# Shaping a minibinder against a Geobacteraceae phosphatase

Our target is a protein-tyrosine-phosphatase from Geobacteraceae, or possibly one domain of it.

Target sequence: MIHKLKALLHWGNRLLRNLADSVRYRLRADRCPPASPRNVVFVCKGNVCRSAYAEYFMRTLSSPDSLNVASCGLDVRRSDAAPPEARRVAARKGLDLDGHRSKSYEACDLGQADLILAMEFWQYRMLAEMLPHKQQSIRLLREYAPFPENLLCNISDPFGRSESTFERCFAQIERAVVPICRECTGNGRGMQ

Starting minibinder: MSKEEKLEKIRTMRRRAQIKRYILQNELKYGDDDDIEEVIKKAIKALSKLIRELDELEKKVEN

This is the structural model for those sequences.
């Protein structure tokens, strides 16, 4: 009984904190995201799952002539491959992550990025503190997801979790990336 | 070590400490174990102290 009550209170706390992050993001973020970005960088914690997948997926939807895409992590100690779960799930979705190696944000040219897309609110906050002159360029990826999914701001870390968790995470990333690609290529809205 | 090299090292150390503190603060939001949460709170406090000391050292080196 006591263990079930503690679990319920912890679950309620986590939900409230996730909702608070979403409110805080809406209050802090610029109202006008960057228009027609050409240099997009995805950022997560480790650059082995979320931001790596986002980079590879966006490349399948865009031309290198129109869009430069990269990814990096805020807490990268060494160059690591994507974990086996991420590689297997990506392969089932038609993406080859086997060649990906994690890269630190220090090796990523964030100063030249038009759009910096983080996965969680704490990552947004850290990026905004590091790059105070680029606040309009720093957005949370989930913001671009279809309504009502975009009411929440966080894309949770799948690392160390089941393959079904990776599948849900990567599907979530895909839904948010597609609208961005349409905006990045907005001049080509007609096939003419 | 030159003044510029010393400042870069201090700024890198501070930035890394700030990132680790954000990670721990986020884990605290989702923590399930009171004993682990207490250790995390102590780590956050130590990182905050380190960040303040690095900020003070940066000001000293700049002057």
């Amino acid at each position: 009984m006591i263990h079930k009550l503690k679990a319920l209170l912890h679950w309620g706390n986590r939900l409230l904190r996730n909702l608070a992050d979403s409110v805080r993001y809406r209050l802090r973020a610029d109202r006008c995201p960057p228009a027609s970005p050409r240099n997009v960088v995805f950022v997560c914690k480790g650059n082995v799952c979320r931001s790596a997948y986002a980079e590879y997926f966006m490349r399948t939807l865009s031309s290198p002539d129109s869009l430069n895409v990269a990814s990096c992590g805020l807490d990268v100690r060494r160059s690591d491959a994507a974990p086996p779960e991420a590689r297997r799930v990506a392969a089932r979705k038609g993406l080859d992550l086997d060649g990906h190696r994690s890269k630190s944000y220090e090796a990523c040219d964030l100063g030249q990025a038009d759009l910096i897309l983080a996965m969680e609110f704490w990552q947004y906050r850290m990026l905004a503190e590091m790059l105070p002159h680029k606040q309009q360029s720093i957005r949370l990826l989930r913001e671009y997801a279809p309504f009502p999914e975009n009411l929440l701001c966080n894309i949770s870390d799948p690392f160390g979790r089941s393959e079904s968790t990776f599948e849900r995470c990567f599907a979530q990333i895909e839904r948010a990336v597609v609208p961005i690609c349409r905006e990045c290529t907005g001049n080509g809205r007609g096939m003419q | 070590m030159s003044k510029e090299e010393k400042l870069e090292k201090i700024r890198t150390m501070r930035r890394r400490a700030q990132i680790k503190r954000y990670i721990l603060q986020n884990e605290l939001k989702y923590g399930d174990d009171d004993d682990i949460e207490e250790v995390i709170k102590k780590a956050i406090k130590a990182l905050s102290k380190l960040i303040r000391e690095l900020d003070e050292l940066e000001k000293k080196v700049e002057n």

Every structure and outcome I describe is a computed prediction, and none is a laboratory measurement.

## The first helix and the loop beyond it

Round one makes three swaps in the binder: Y22->F, Y30->I and D32->L. Y22 lies against the target's W122, R125, M126 and E129, hydrogen-bonding to E129. Y30 rests on the target's R14 and N18, hydrogen-bonding to N18, and loop residue D32 forms a salt bridge with that same R14. The swaps are predicted to render the binder far less potent. No reliable pose emerges. Each swap removes a polar group that had a partner, which may be the trouble.

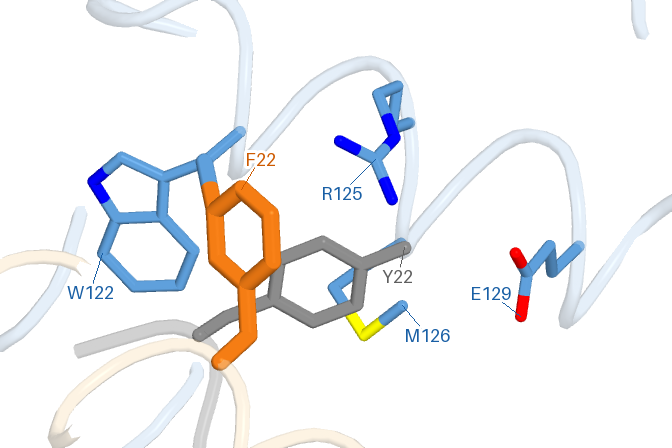
Y22->F beside the target's W122, R125, M126 and E129, with the old side chain gray, the new one orange and target residues blue. Here and below, any dashes link polar atoms that lie close in one sampled model; a bond that most other predictions lack is treated as absent in the text.

Round two, again from the start, tries Y22->Q and I23->V. Y22 has the contacts we just saw, and I23 sits against the target's K45, D75 and W122. Introduced into the binder, the pair compromises predicted affinity. The model cannot settle on a pose. Both side chains shrink, so perhaps too little surface remains to hold this design in place.

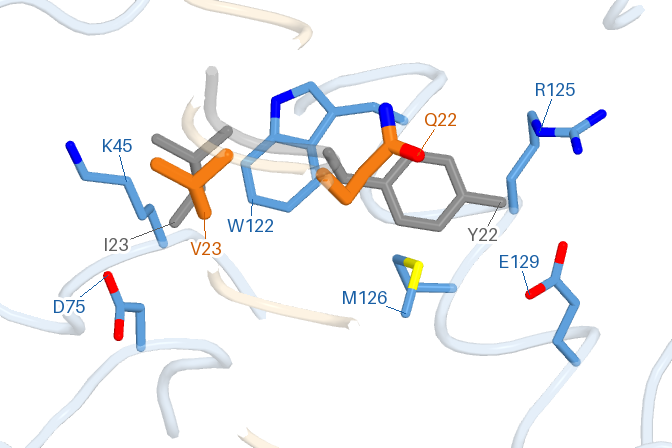
Y22->Q and I23->V near the target's K45, D75, W122 and M126.

Round three brings T12->N, N26->R and K29->R. T12 grazes the target's E106, while N26 hydrogen-bonds to its E120 and leans on W122. K29 bridges to the target's D21 and meets R17, partly through a backbone hydrogen bond. Computed affinity after these swaps stands below that of the starting design. The binder's R26 bridges to E120 and keeps W122, but sits near the like-charged R17. Its R29 only brushes the target's H10, N12 finds no steady partner, and Y22 loses its hydrogen bond. The new bridge probably cannot repay those losses.

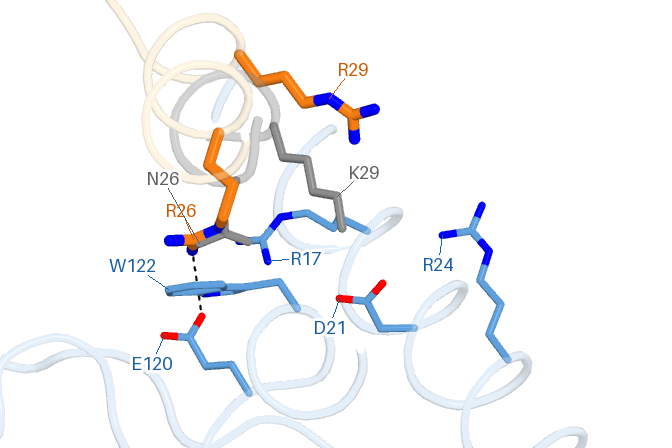
N26->R and K29->R among the target's R17, D21, E120 and W122.

Round four pairs I23->V with E27->R. I23 contacts the target's K45, D75 and W122, and E27 just reaches K45. My read of the prediction: probably a large loss in affinity. There is no dependable pose to inspect, though an arginine near the target's lysine could be repelled.

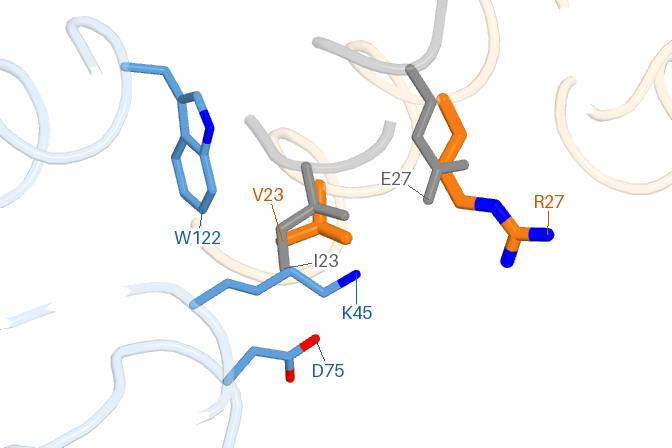
I23->V and E27->R by the target's K45, D75 and W122.

Round five combines R15->Y, R16->H, Y30->I and G31->N. R15 lies on the target's Y105 and M130, and R16 bridges to its E106. Y30 covers the target's R14 and N18, and the backbone of G31 hydrogen-bonds to its H10. The prediction classifies this mutant as strongly affinity-reducing, and offers no trustworthy pose. A mostly neutral histidine would weaken the E106 bridge, and replacing glycine could strain the loop, but we cannot separate the causes.

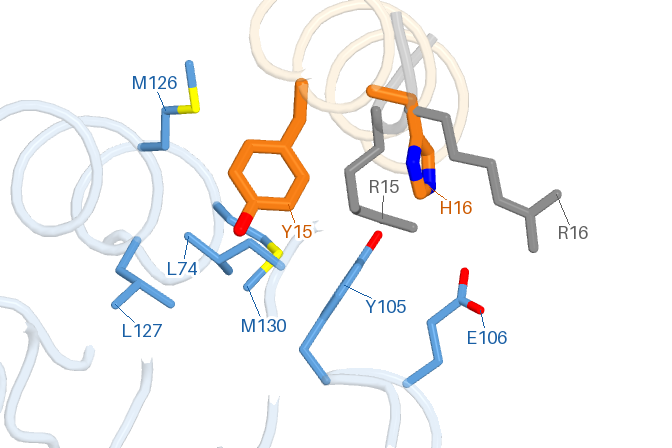
R15->Y and R16->H facing the target's Y105, E106 and M130.

## Around the target's W122, M126 and E129

Round six tries R15->I, Y22->Q and I23->V. R15 starts on the target's Y105 and M130, Y22 on its W122, R125, M126 and E129, and I23 on its K45, D75 and W122. Upon these swaps, the complex is predicted to form more readily, and this becomes the best design so far. I15 nestles against the target's E129 and M130, Q22 touches W122 and hydrogen-bonds to R125, and V23 keeps K45 and D75. The binder's N26 and L28 lose their contacts.

Compare this with round two: the only difference is R15->I. In this background, then, isoleucine turns a loss into a gain, probably because a compact hydrocarbon suits the target's methionine surface.

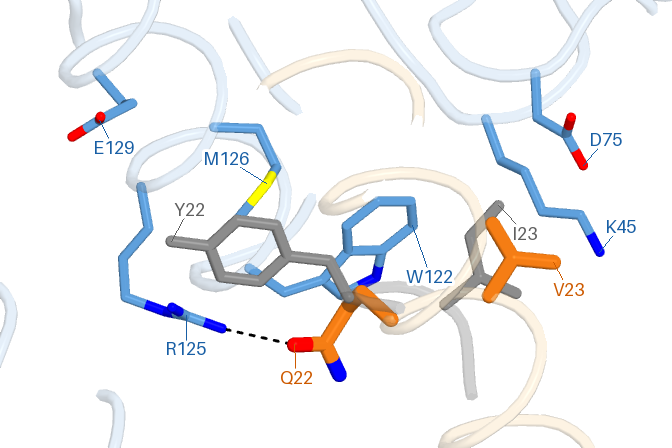
Y22->Q and I23->V with the target's K45, D75, W122 and R125.

Round seven builds on that design with Q18->K and K59->R. Q18 skims the target's M126 and E129, and K59, in the second helix, has no steady partner. The swaps render the binder more potent in the model, and we carry both forward. K18 now packs against both target residues and forms a salt bridge with E129, while R59 still makes no lasting contact. Lysine is the likelier contributor, offering a hydrocarbon stem to methionine and a positive tip to glutamate, although it is not tested alone.

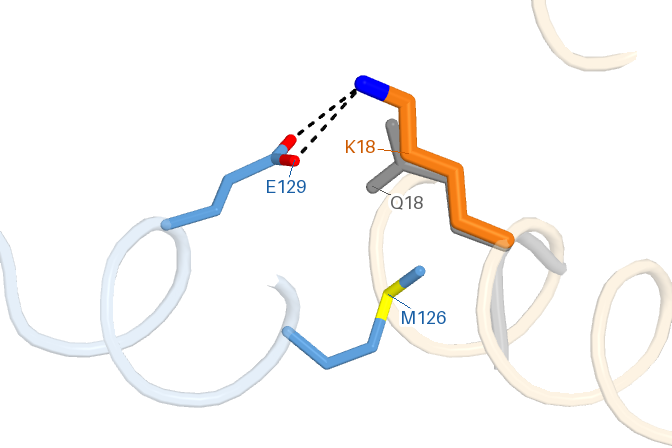
Q18->K next to the target's M126 and E129.

Round eight makes Q22->Y, V23->I and D34->E. In the current model, Q22 touches the target's W122, V23 touches its K45, D75 and W122, and D34 has no steady partner. Introduced together, these swaps severely compromise expected affinity. Yet each new residue has the same partners as the old one, so the contacts don't explain the drop. Notice that the restored Y22 does not regain its original reach to the target's M126 and E129.

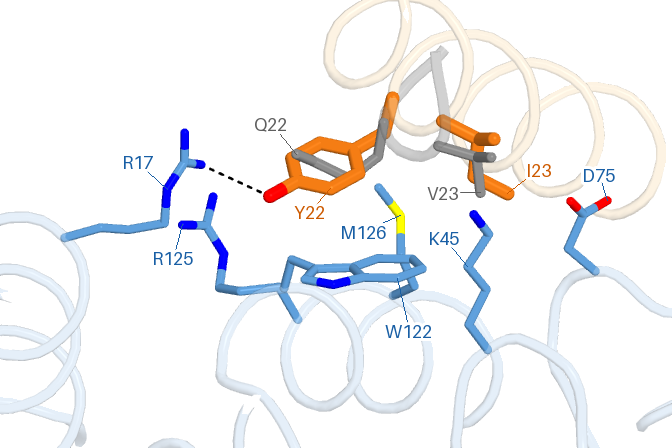
V23->I and Q22->Y near the target's K45, D75 and W122.

## The margins of the interface

Round nine brings T12->A, E27->K, K29->R and E62->L. By now K29 merely sits near the target's like-charged R17, and the other three have no stable contact. Predicted affinity after these swaps stands above that of the best design so far, so all four stay. R29 remains near R17 and the others remain unengaged, but the binder's D34 gains a salt bridge to the target's K6. The swapped residues' contacts don't account for the gain. Alanine and leucine favor helices, so an indirect effect is conceivable.

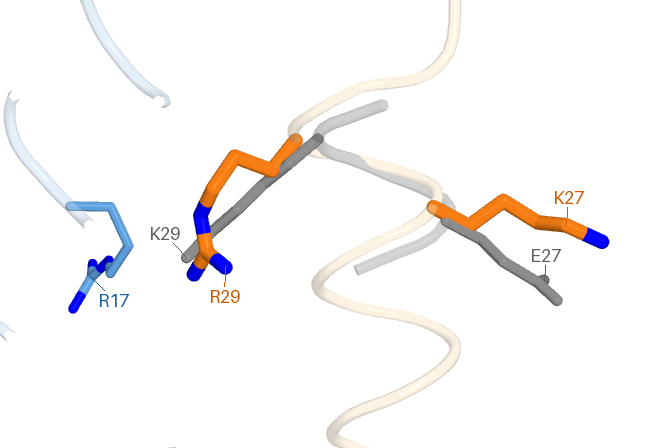
K29->R and E27->K, shown with the target's R17.

## The target's hydrophobic patch and its charged neighbors

Round ten tries Q22->D and Y30->M. Q22 rests on the target's W122, and Y30 on the target's R14. My read here: probably a large fall in computed affinity. The binder's D22 touches W122 and M126 and bridges to R125, and M30 keeps the target's R14. Elsewhere, the binder's D32 gains a bridge to the target's R161, while D34 loses K6. So added contacts need not mean a better design. Aspartate is a poor helix former, and methionine lacks a flat ring to lay against arginine; either could matter.

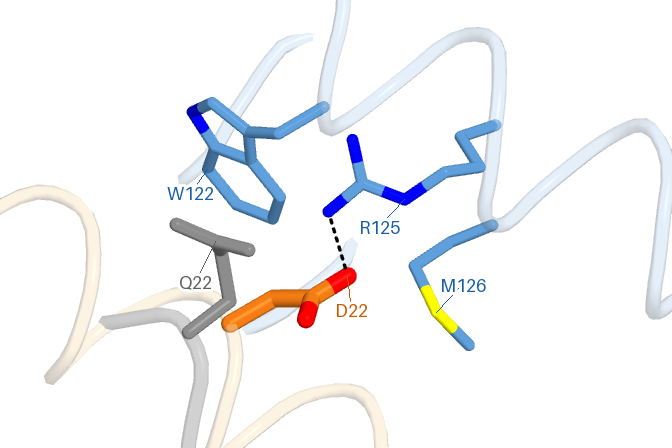
Q22->D beside the target's W122, R125 and M126.

Round eleven combines I19->V, N26->K and Y30->D. I19 sits among the target's L74, Y105 and M126, N26 grazes its W122, and Y30 lies on its R14. This mutant's predicted classification is strongly affinity-reducing. V19 keeps L74 and M126 but trades Y105 for D75 and W122. K26 has no steady partner, D30 only skims the target's H10, and the binder's I15 slips off M126. I suspect poorer packing at both 19 and 30.

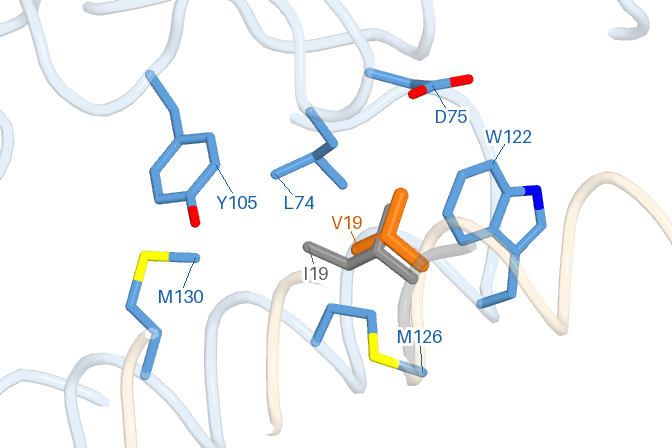
I19->V among the target's L74, D75, Y105, W122 and M126.

Round twelve makes I15->R, K18->Q, V23->I and R59->K. I15 covers the target's M126, E129 and M130, and K18 lies on M126 while bridging to E129. V23 meets the target's K45 and D75, and R59 has no partner. Upon these reversions, the modelled complex forms far less readily. R15 keeps only M130, and Q18 hardly reaches its former partners. I23 adds W122, K59 stays free, and the binder's D34 loses the target's K6. Weaker coverage of M126 and E129 is a likely cause, consistent with rounds six and seven.

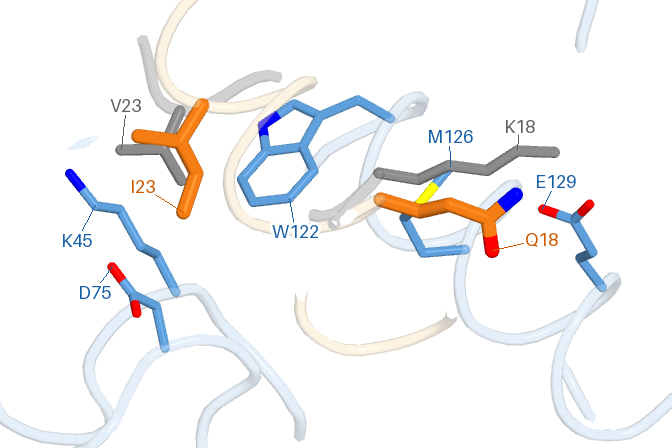
V23->I and K18->Q with the target's K45, D75, W122, M126 and E129.

Round thirteen tries I19->Y, R29->Y and Y30->E. I19 contacts the target's L74, Y105 and M126, R29 is near its R17, and Y30 is on its R14. These swaps are expected to render the binder much less potent. No convincing pose is found. Tyrosine may be too bulky for position 19, and the ring at 30 is gone again.

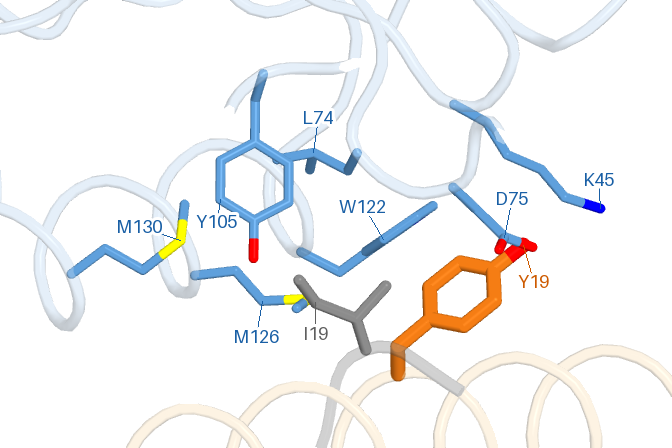
I19->Y amid the target's L74, Y105, W122 and M126.

## Charges along the first helix

Round fourteen pairs K20->S with Y30->R. K20 bridges to the target's D75, close to its positive R77, and Y30 leans on the target's R14. Introduced into the binder, the pair sharply compromises modelled affinity, leaving the pose uncertain. Serine cannot make that salt bridge, and arginine at 30 would face another arginine, so both swaps are plausible causes.

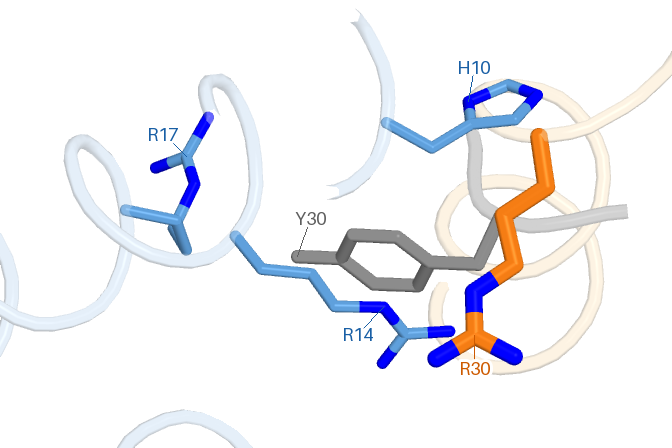
Y30->R, overlaid on the earlier design's pose, with the target's H10, R14 and R17.

Round fifteen brings R16->Y, K18->N, I19->A and N26->Q. R16 and K18 bridge to the target's E106 and E129, respectively. I19 sits on its L74, Y105 and M126, and N26 brushes its W122. Predicted affinity after these swaps stands far below that of the best design so far. The model gives no firm placement, perhaps because the binder gives up paired charges and hydrophobic bulk at once.

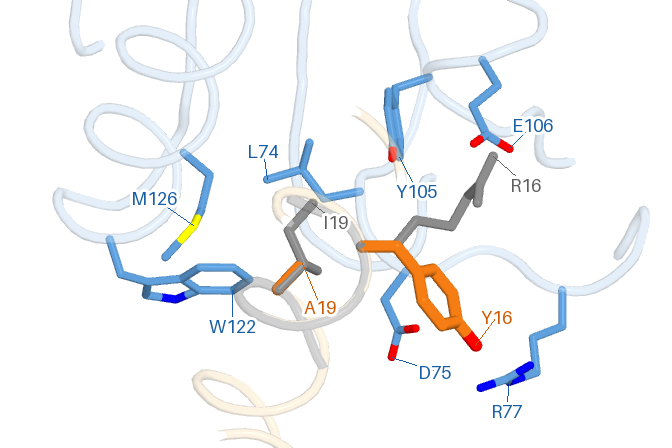
I19->A and R16->Y, overlaid on the earlier design's pose, with the target's L74, Y105, E106 and M126.

Round sixteen tries K18->S and K20->R. K18 engages the target's M126 and E129, and K20 pairs with its D75 near R77. My read of the model: probably a loss in affinity. R20 keeps the same partners, but S18 loses E129 and scarcely touches M126. The binder's I15 also leaves M126, and its D34 leaves the target's K6. That points toward the shortened side chain at 18, without proving it.

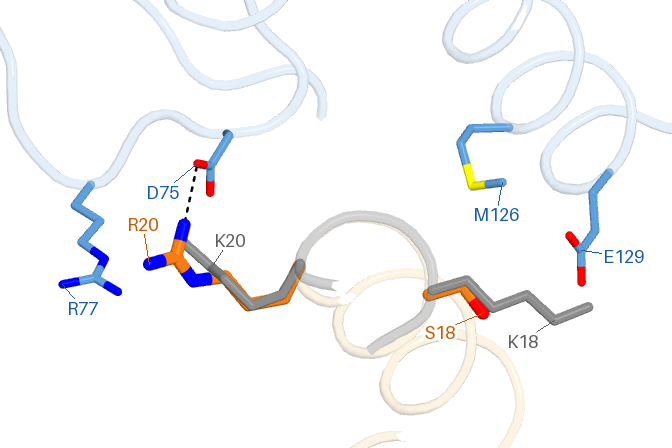
K20->R and K18->S facing the target's D75, R77, M126 and E129.

Round seventeen makes R14->D and D34->A. The binder's own R14 bridges to the target's E129, and D34 to the target's K6. The prediction classifies this mutant as about affinity-neutral, and we keep the existing design. Both bridges vanish, D14 sits near the like-charged E129, and the binder's K18 stops packing on M126. Those bridges may contribute little, as exposed ion pairs often do.

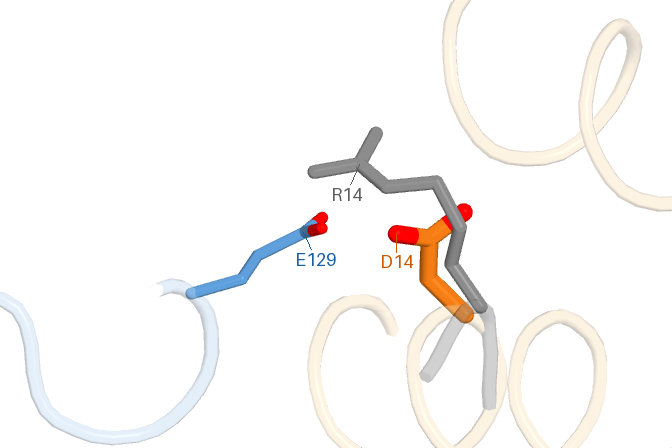
The binder's R14->D beside the target's E129.

## What this target wants

The best design overall comes from round nine. It has a confidently modelled interface and is predicted to bind far better than the start.

Its sequence: MSKEEKLEKIRAMRIRAKIKRQVLQNKLRYGDDDDIEEVIKKAIKALSKLIRELDELERKVLN

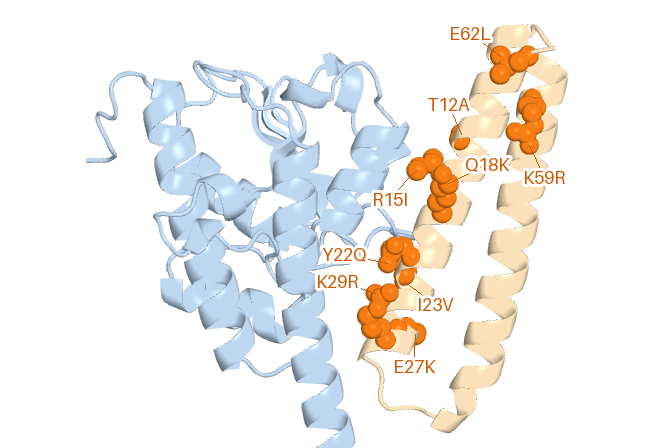
The whole final complex, with the target pale blue, the binder pale orange and side chains that differ from the start as orange spheres.

The predictions favor a first helix that lays I15 and I19 across the target's L74, Y105, M126 and M130. They favor long positive side chains alongside: R16 for the target's E106, K18 for its E129 and K20 for its D75. With I15 present, the modest Q22 and V23 suit the target's W122, K45 and D75, and Y30 supplies a ring against the target's R14.

They disfavor resizing I19, shortening K18, removing the charge at 16 or 20, and replacing Y30, although each of those changes comes bundled with others. The salt bridges from binder positions 14 and 34 look dispensable. Above all, the predictions favor judging a swap alongside its neighbors, since the same pair at 22 and 23 loses with arginine at 15 and wins with isoleucine.